# What an archaeal adenylyltransferase asks of a small helical binder

The target is nicotinamide-nucleotide adenylyltransferase from Thermoplasmata, and the binder is an 85-residue minibinder.

Target sequence: MNALFIGRFQPFHNGHLKVIEEASKHYKIIIIGIGSSQYSNTIENPFSDIERKFMIDKTLKERKIKNYKIIFIPDIHNPPKWVDHVLTIFSDFDIVLSNNDFTGKLFSEKGFIVKKTLLYNKERYSGKIIRNKIMKNEMWEELVPKEVFNFIKSKNGEERIRSLSR

Starting binder sequence: GSDRFGGFGISPEIHANFNLEELKEELENLSNWLEWLRKMMRELEAKGKEDSDEYKEAREQYEYVKERYEELKERYEEMKEEEEQ

This is the structural model for those sequences.
Amino acid sequence: MNALFIGRFQPFHNGHLKVIEEASKHYKIIIIGIGSSQYSNTIENPFSDIERKFMIDKTLKERKIKNYKIIFIPDIHNPPKWVDHVLTIFSDFDIVLSNNDFTGKLFSEKGFIVKKTLLYNKERYSGKIIRNKIMKNEMWEELVPKEVFNFIKSKNGEERIRSLSR
Amino acid sequence: GSDRFGGFGISPEIHANFNLEELKEELENLSNWLEWLRKMMRELEAKGKEDSDEYKEAREQYEYVKERYEELKERYEEMKEEEEQ
């Protein structure tokens, strides 16, 4: 049984990692869908699809998690058609893992089993919270895997995010 | 734009380089989104849930998408006129 887990991963954070770590024990393959994959260098999407994939790959390899596949899901601004759009990209999954009520509703309306990810504190871990902390020069290192922190530092990603907000 | 809807946010920069065909396709997408939201709001109204967080979020989303739709439609008509000249 394969599971689909979609997020923007802007950036990939410890909440995402907890979901994937737990899912890797229960599913044959975890399909990690990088949403909004066509966008980069914007306030809402500072990192490219390839950069996001690199951060996820690096993190999961360090944890010796091998049963995953990364796909790219470009946005379409048409929610009723979005699940069909995903299926044209990749259809070999049985269950959807989601903490996002909007995404979950779209899949459930199309008859998919959607499981909420209970290992993940949304009030502490979100890409928006992390990006906001970076913009305000607040502490964010503990919210992400070390591989993500190191990548963002190595690419001057903090300044990238701050300059985009100006 | 904010990240309002799990990655479905619409920023002006997304449309900056669209050609005429891409603008037309996007207008169709946004129109379908608006219709879907109207249906959702009507269903919630029928259940007496106009004060719910779900309804308020749908209304906010509707106004945001409508504004983007109207901006994009104006740009589409301008480009269409330029190509037909």
């Amino acid at each position: 049984m394969n599971a689909l887990f979609i997020g923007r991963f802007q950036p990939f954070h410890n909440g995402h990692l907890k979901v994937i770590e737990e899912a890797s024990k229960h599913y044959k393959i975890i399909i990690i869908g990088i949403g909004s994959s066509q966008y980069s260098n914007t306030i809402e999407n500072p990192f490219s699809d390839i950069e996001r994939k690199f951060m996820i790959d690096k993190t999961l390899k360090e944890r010796k998690i091998k049963n995953y596949k990364i796909i790219f899901i470009p946005d379409i601004h048409n929610p009723p058609k979005w699940v069909d759009h995903v299926l044209t990209i990749f259809s070999d999954f049985d269950i959807v893992l989601s903490n996002n009520d909007f995404t979950g509703k779209l899949f459930s309306e199309k008859g998919f089993i959607v499981k909420k990810t209970l290992l993940y504190n949304k009030e502490r871990y979100s890409g928006k919270i992390i990006r906001n902390k970076i913009m305000k020069n607040e502490m964010w290192e503990e919210l992400v895997p070390k591989e993500v922190f190191n990548f963002i530092k190595s690419k001057n990603g903090e300044e990238r995010i701050r300059s985009l907000s100006r | 734009g904010s990240d309002r809807f799990g990655g479905f946010g619409i920023s002006p920069e997304i449309h900056a380089n669209f050609n005429l065909e891409e603008l037309k396709e996007e207008l169709e997408n946004l129109s379908n989104w608006l219709e879907w939201l109207r249906k959702m709001m009507r269903e919630l109204e029928a259940k007496g849930k106009e004060d719910s967080d779900e309804y308020k979020e749908a209304r906010e989303q509707y106004e945001y998408v409508k504004e983007r739709y109207e901006e994009l439609k104006e740009r589409y008509e301008e480009m269409k006129e330029e190509e037909e000249q």

Every structure and every effect on binding described here is computed, not measured in an experiment.

## 1. E26V

The starting design is the first working design, and this change replaces Glu26, on the binder's helix 2, with valine. Where E26V is made, this binder's affinity is predicted to slip by a wide margin. In the working design, Glu26 hydrogen-bonds to the target's His77 and packs against it. Valine cannot form a side-chain hydrogen bond, which may be part of the problem. The variant has no reliably modelled interface, so its new contacts can't be read. Glu26 stays.

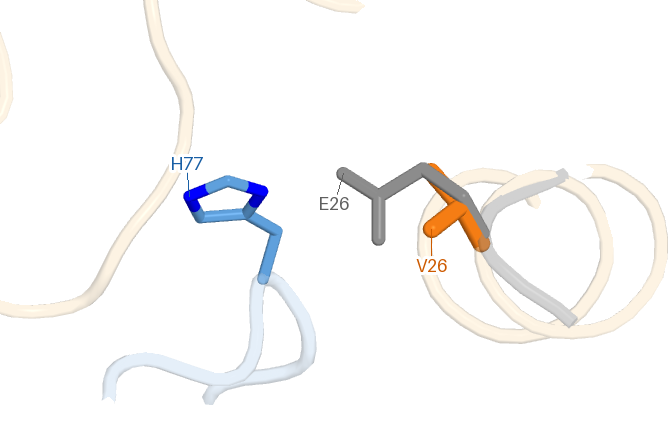
Binder residue 26 near the target's His77, with the original glutamate in gray, the E26V valine in orange and the target in blue, the variant laid onto the earlier pose. Dashes in these pictures mark polar contacts in a single prediction; the text goes by what most predictions agree on, which may be fewer bonds.

## 2. N29Y/Q61W

Two changes arrive together: Asn29 on helix 2 becomes tyrosine, and Gln61 on helix 3 becomes tryptophan. The predicted interface for N29Y/Q61W is likely far worse than that of the working design. Asn29 hydrogen-bonds to the target's Asn78 and packs on it, while Gln61 only grazes the target's Phe102. Both replacements are much bulkier, and crowding is a plausible cause. The model gives no dependable placement, and the pair can't be separated, so neither change can be singled out. The working design is unchanged.

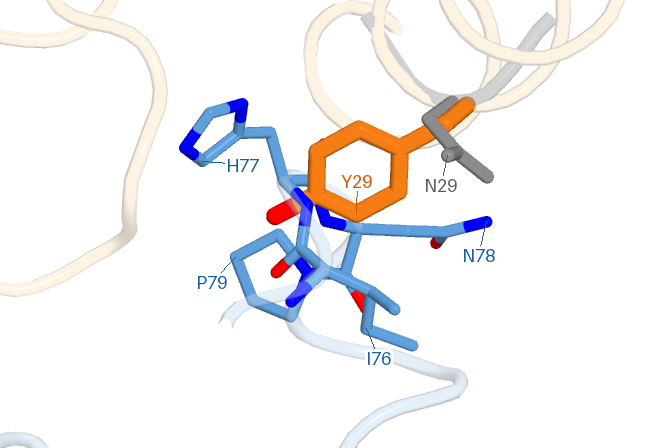
The N29Y change beside the target's Ile76, His77, Asn78 and Pro79, with the variant laid onto the earlier pose.

## 3. E57D/Q61M

Both changes sit on helix 3: Glu57 becomes aspartate, one carbon shorter with the same charge, and Gln61 becomes methionine. Set against the working design, E57D/Q61M is predicted to underperform it by a large margin. The contacts don't explain why. Glu57 has no steady partner on the target, and Gln61 has only its light touch on the target's Phe102. The variant's own interface is too uncertain to interpret. Neither change is kept.

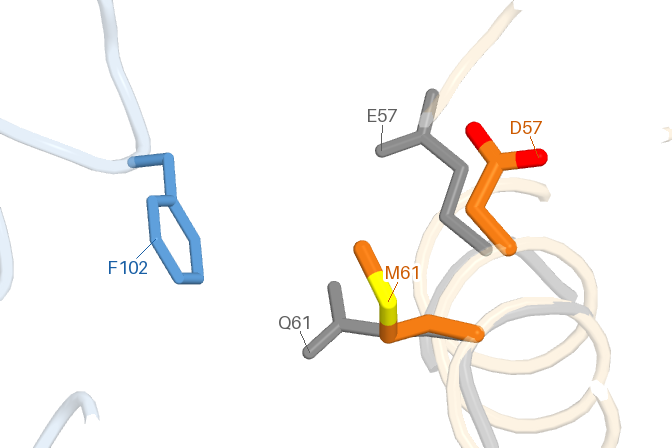
The E57D and Q61M changes near the target's Phe102, with the variant laid onto the earlier pose.

## 4. E13N/M40F

Glu13, on helix 1, becomes asparagine, and Met40, on helix 2, becomes phenylalanine. The modelled complex suggests that E13N/M40F greatly loosens binding to the target compared with the working design. Glu13 has only a faint contact with the target's Thr42, whereas Met40 packs against the target's Lys105. Exchanging flexible methionine for a rigid aromatic ring may disturb that packing, but the result belongs to the pair, and no trustworthy pose shows what replaces it. Both original residues remain.

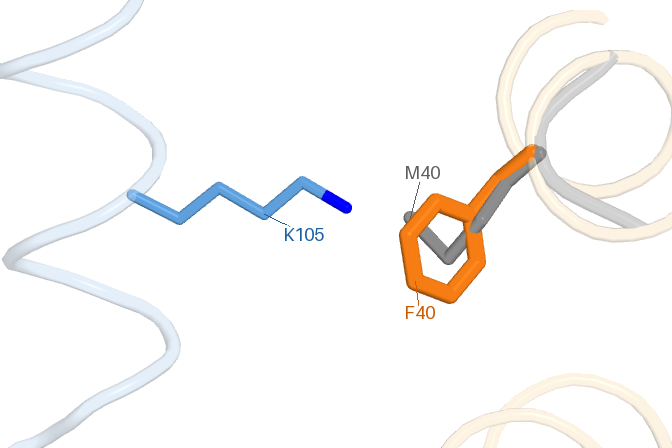
The M40F change beside the target's Lys105, with the variant laid onto the earlier pose.

## 5. E13L

Here Glu13 changes alone, to leucine. Where E13L is made, this binder's affinity is predicted to be about the same. The side chain trades its faint contact with the target's Thr42 for packing on the target's His77. That contact brings no predicted gain, perhaps because losing a charge and adding a greasy surface roughly cancel out. With nothing clearly gained, the working design keeps Glu13.

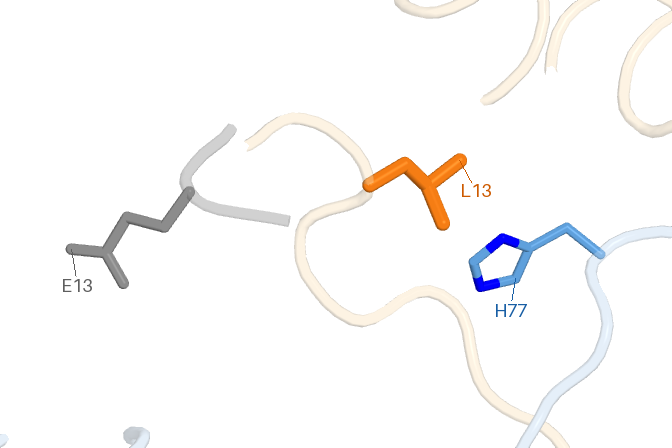
The E13L change near the target's His77, with the old binder laid onto the new pose.

## 6. G7D/E60D

Gly7, in the binder's N-terminal loop, becomes aspartate, and Glu60, on helix 3, is shortened to aspartate. The predicted interface for G7D/E60D is likely better than that of the working design. The gain comes despite visible losses: Gly7's backbone hydrogen bond to the target's Ser36 disappears, as does the salt bridge between the binder's Asp3 and the target's Arg8. Asp7 only brushes Arg8, and residue 60 has no steady contact before or after. The binder also settles into a shifted pose, which may matter more than either new side chain, though the listed contacts don't account for the gain. Both changes carry forward together.

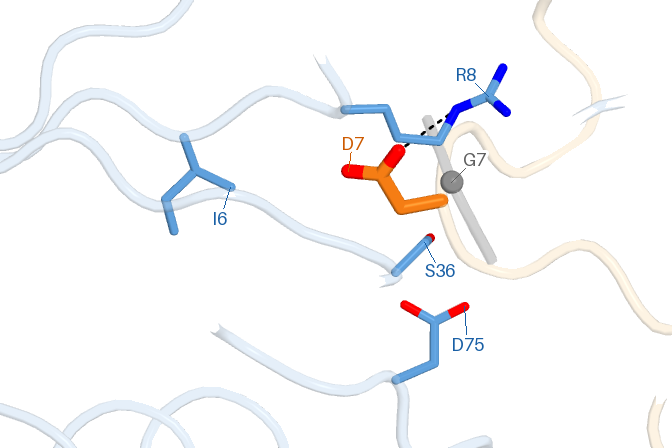
The G7D change near the target's Ile6, Arg8, Ser36 and Asp75.

## 7. N29V

Asn29, on helix 2, is changed again, this time alone and to valine. Set against the working design, N29V is predicted to underperform it by a wide margin. Asparagine hydrogen-bonds to the target's Asn78 and packs on it. Valine has a similar size but no polar group, so the lost hydrogen bond is a reasonable suspect. As the variant's interface isn't modelled with confidence, that remains an inference. Asn29 stays.

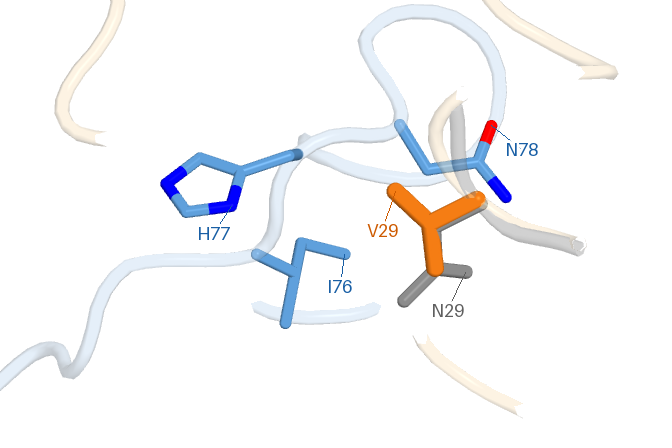
The N29V change beside the target's Ile76, His77 and Asn78, with the variant laid onto the earlier pose.

## 8. F8I/E26K

Loop residue Phe8 becomes isoleucine, and Glu26, on helix 2, becomes lysine. The modelled complex suggests that F8I/E26K loosens binding to the target compared with the working design. In the current pose Phe8 only skims the target's Ile76 and His77, and Ile8 instead packs on the target's Phe102 and Thr103. Lys26, however, loses Glu26's hydrogen bond and packing with His77, keeping just slight contact with His77 and Asp75. Elsewhere, the binder's Asn32 loses its hydrogen bond to the target's Asn78 as the pose shifts. The charge reversal at 26 may hurt, but the pair hides each share. Neither change is adopted.

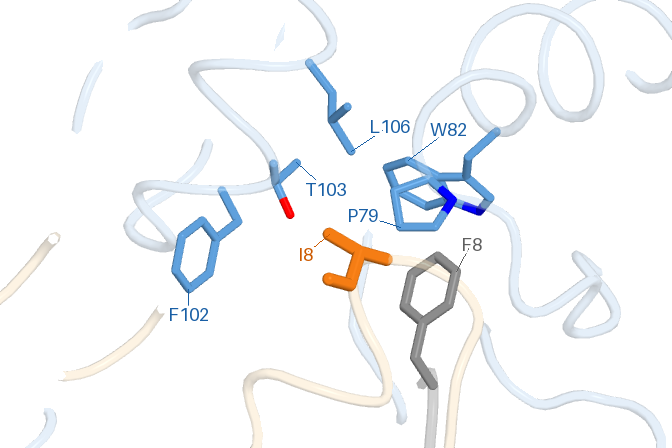
The F8I change near the target's Pro79, Trp82, Phe102, Thr103 and Leu106, with the old binder laid onto the new pose.

## 9. W33N/W36F

Two helix 2 tryptophans change at once: Trp33 to asparagine and Trp36 to phenylalanine. Where W33N/W36F is made, this binder's affinity is predicted to slip severely. Trp33 packs on the target's His77 and Pro79, and Trp36 covers the target's Pro79, Pro80, Phe102 and Leu106. Both replacements are smaller, and asparagine is polar as well, so lost aromatic and greasy surface is the likely reason. No dependable pose shows what remains, and the two effects can't be split. Both tryptophans stay.

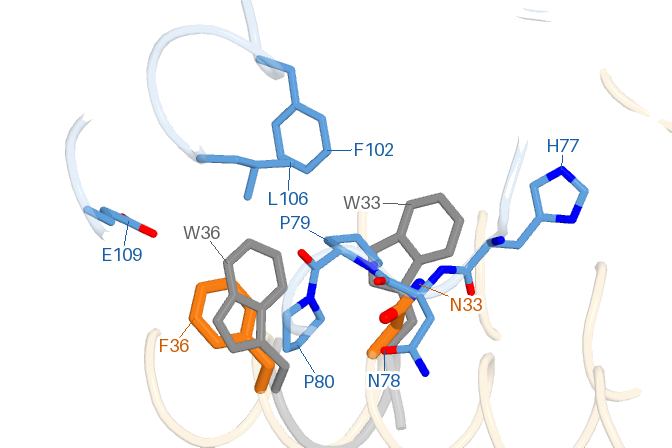
The W33N and W36F changes against the target's His77, Asn78, Pro79, Pro80, Phe102, Leu106 and Glu109, with the variant laid onto the earlier pose.

## 10. F5H/F8L

Two loop phenylalanines change: Phe5 to histidine and Phe8 to leucine. The predicted interface for F5H/F8L is likely worse than that of the working design. Phe5 lightly touches the target's Phe102, and Phe8 lightly touches Ile76 and His77; their replacements hold no steady contact at all. The pose shifts, and the binder's Asp3 now packs on the target's Lys128 and its Asn29 on His77, but Asn32 loses its hydrogen bond to the target's Asn78. Reduced greasy contact from the loop may contribute. Both phenylalanines are retained.

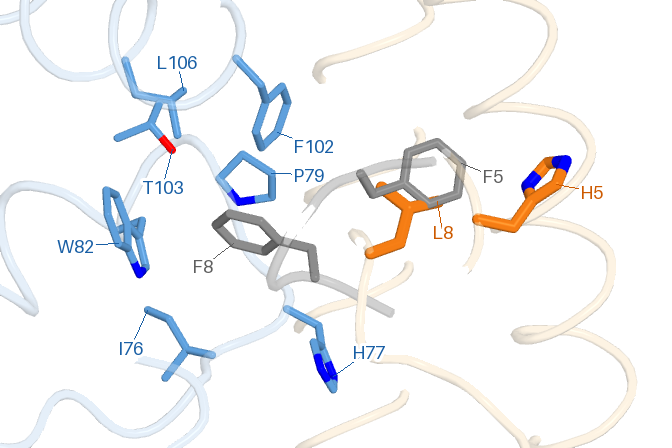
The F5H and F8L changes near the target's Ile76, His77, Pro79, Trp82, Phe102, Thr103 and Leu106.

## 11. F5S

Phe5 now changes alone, to small, polar serine. Set against the working design, F5S is predicted to underperform it. The light touch on the target's Phe102 vanishes. In a shifted pose, the binder's Met40 packs on Phe102 and Lys105, and Glu57 also packs on Phe102, yet Asn32's hydrogen bond to the target's Asn78 is lost. Those gains don't compensate in the prediction, and losing a large aromatic side chain is one plausible reason. Phe5 stays.

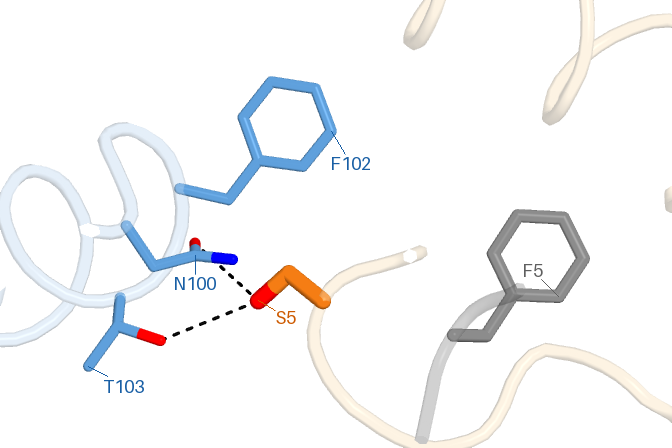
The F5S change near the target's Asn100, Phe102 and Thr103, with the old binder laid onto the new pose.

## 12. N32D

Asn32, on helix 2, becomes aspartate, nearly the same size but negatively charged. The modelled complex suggests that N32D tightens binding to the target compared with the working design. Asp32 keeps the hydrogen bond and packing with the target's Asn78 and adds a salt bridge to the target's Lys81. Since this is the only change, the new pairing of opposite charges is a sensible explanation. N32D joins the working design.

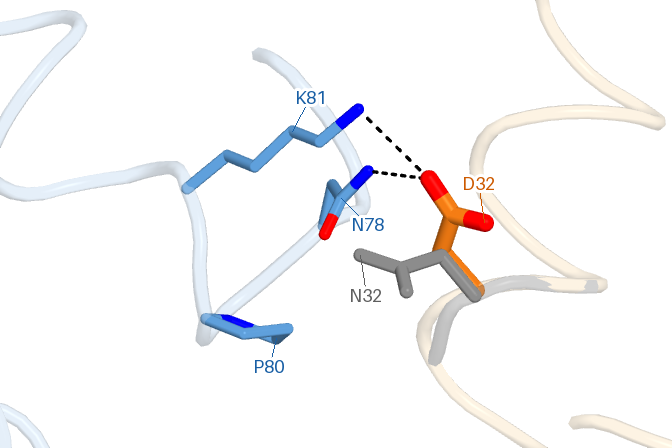
The N32D change beside the target's Asn78, Pro80 and Lys81.

## 13. I14M/N29Q

Ile14, on helix 1, becomes methionine, and Asn29, on helix 2, becomes glutamine, one carbon longer. Where I14M/N29Q is made, this binder's affinity is predicted to slip. Yet the listed contacts are the same: residue 14 packs on the target's Tyr39, and residue 29 both packs on and hydrogen-bonds to the target's Asn78. The contacts therefore don't explain the drop, or say which change causes it. Neither is kept.

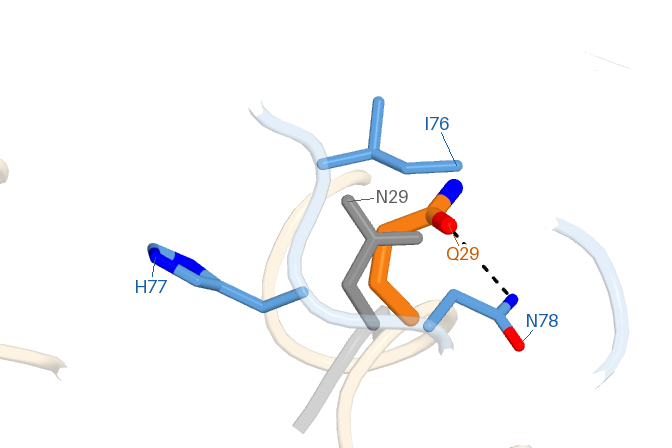
The N29Q change beside the target's Ile76, His77 and Asn78.

## 14. I14E

Ile14 changes alone, to glutamate. The predicted interface for I14E is likely worse than that of the working design. Glu14 still packs on the target's Tyr39 and even gains a hydrogen bond to it. Against that, the binder's Glu54 loses its salt bridge to the target's Lys105. Putting a charge where a greasy side chain packed may also be costly. Ile14 stays.

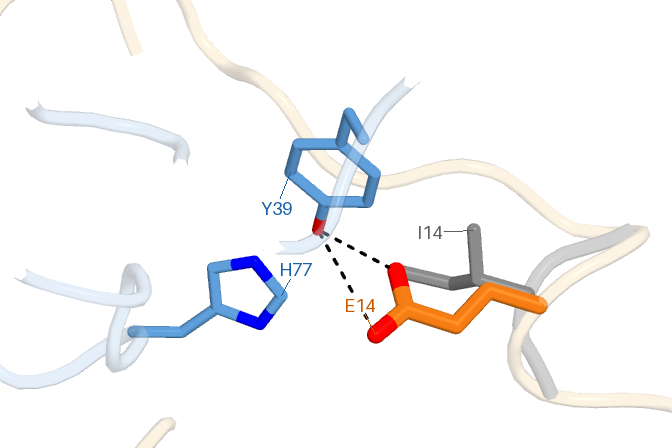
The I14E change near the target's Tyr39 and His77, with the old binder laid onto the new pose.

## 15. M40I/E54M

Met40, on helix 2, becomes isoleucine, and Glu54, on helix 3, becomes methionine. Set against the working design, M40I/E54M is predicted to outperform it. Met40 had only a weak contact with the target's Lys105; Ile40 packs on both Lys105 and Phe102. Met54 gives up Glu54's salt bridge to Lys105 but packs on the target's Asp101, Phe102 and Lys105. In the shifted pose, the binder's Glu43 forms its own salt bridge to Lys105, while Asp32 loses the one to Lys81. More greasy contact around Phe102 plausibly helps, though the pair shares the credit. Both changes carry forward.

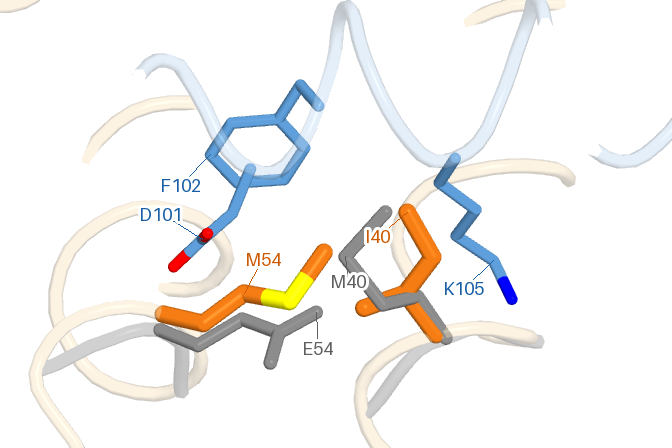
The M40I and E54M changes around the target's Asp101, Phe102 and Lys105, with the old binder laid onto the new pose.

## The final design

The last working design is the best overall, and is predicted to bind far better than the starting one. It carries G7D, E60D, N32D, M40I and E54M.

Final binder sequence: GSDRFGDFGISPEIHANFNLEELKEELENLSDWLEWLRKIMRELEAKGKEDSDMYKEARDQYEYVKERYEELKERYEEMKEEEEQ

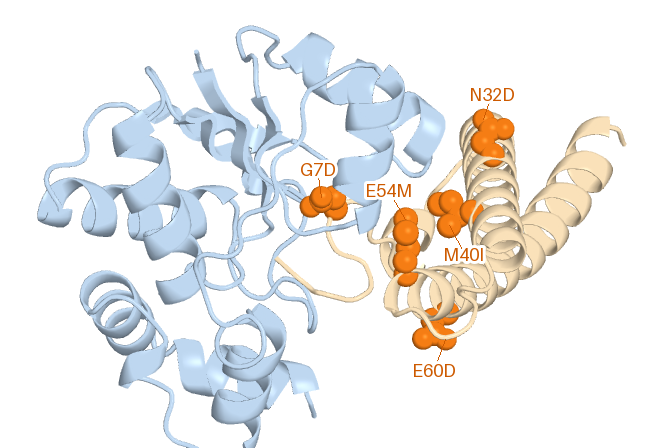
The whole final complex, with the target in pale blue, the binder in pale orange and the side chains that differ from the start as orange spheres.

## What this target wants from a binder

The predictions favor a helix 2 that mixes polar and aromatic side chains. Around the target's His77 and Asn78, they favor glutamate at 26 and asparagine at 29: valine alone fares far worse at either position, and the other replacements there also do worse, though always with a partner change. Aspartate at 32 keeps its bond to Asn78 and can also reach Lys81, although that salt bridge is absent from the final model.

Tryptophans 33 and 36 cover His77, the neighboring prolines, Phe102 and Leu106. Losing both is predicted to be very costly, but neither was tested alone.

Around Phe102 and Lys105, compact or flexible greasy side chains at 40 and 54 look favorable as a pair, with Glu43 supplying a negative charge for Lys105. Phenylalanine at 40 did badly, but only alongside E13N.

Near the N-terminus, keep Phe5, and avoid a charge at Ile14. Phe8 is best kept too, though the evidence comes only from pairs. Position 13 looks tolerant of leucine. Above all, a new contact is no guarantee: several variants gain one and are still predicted to bind no better, or worse.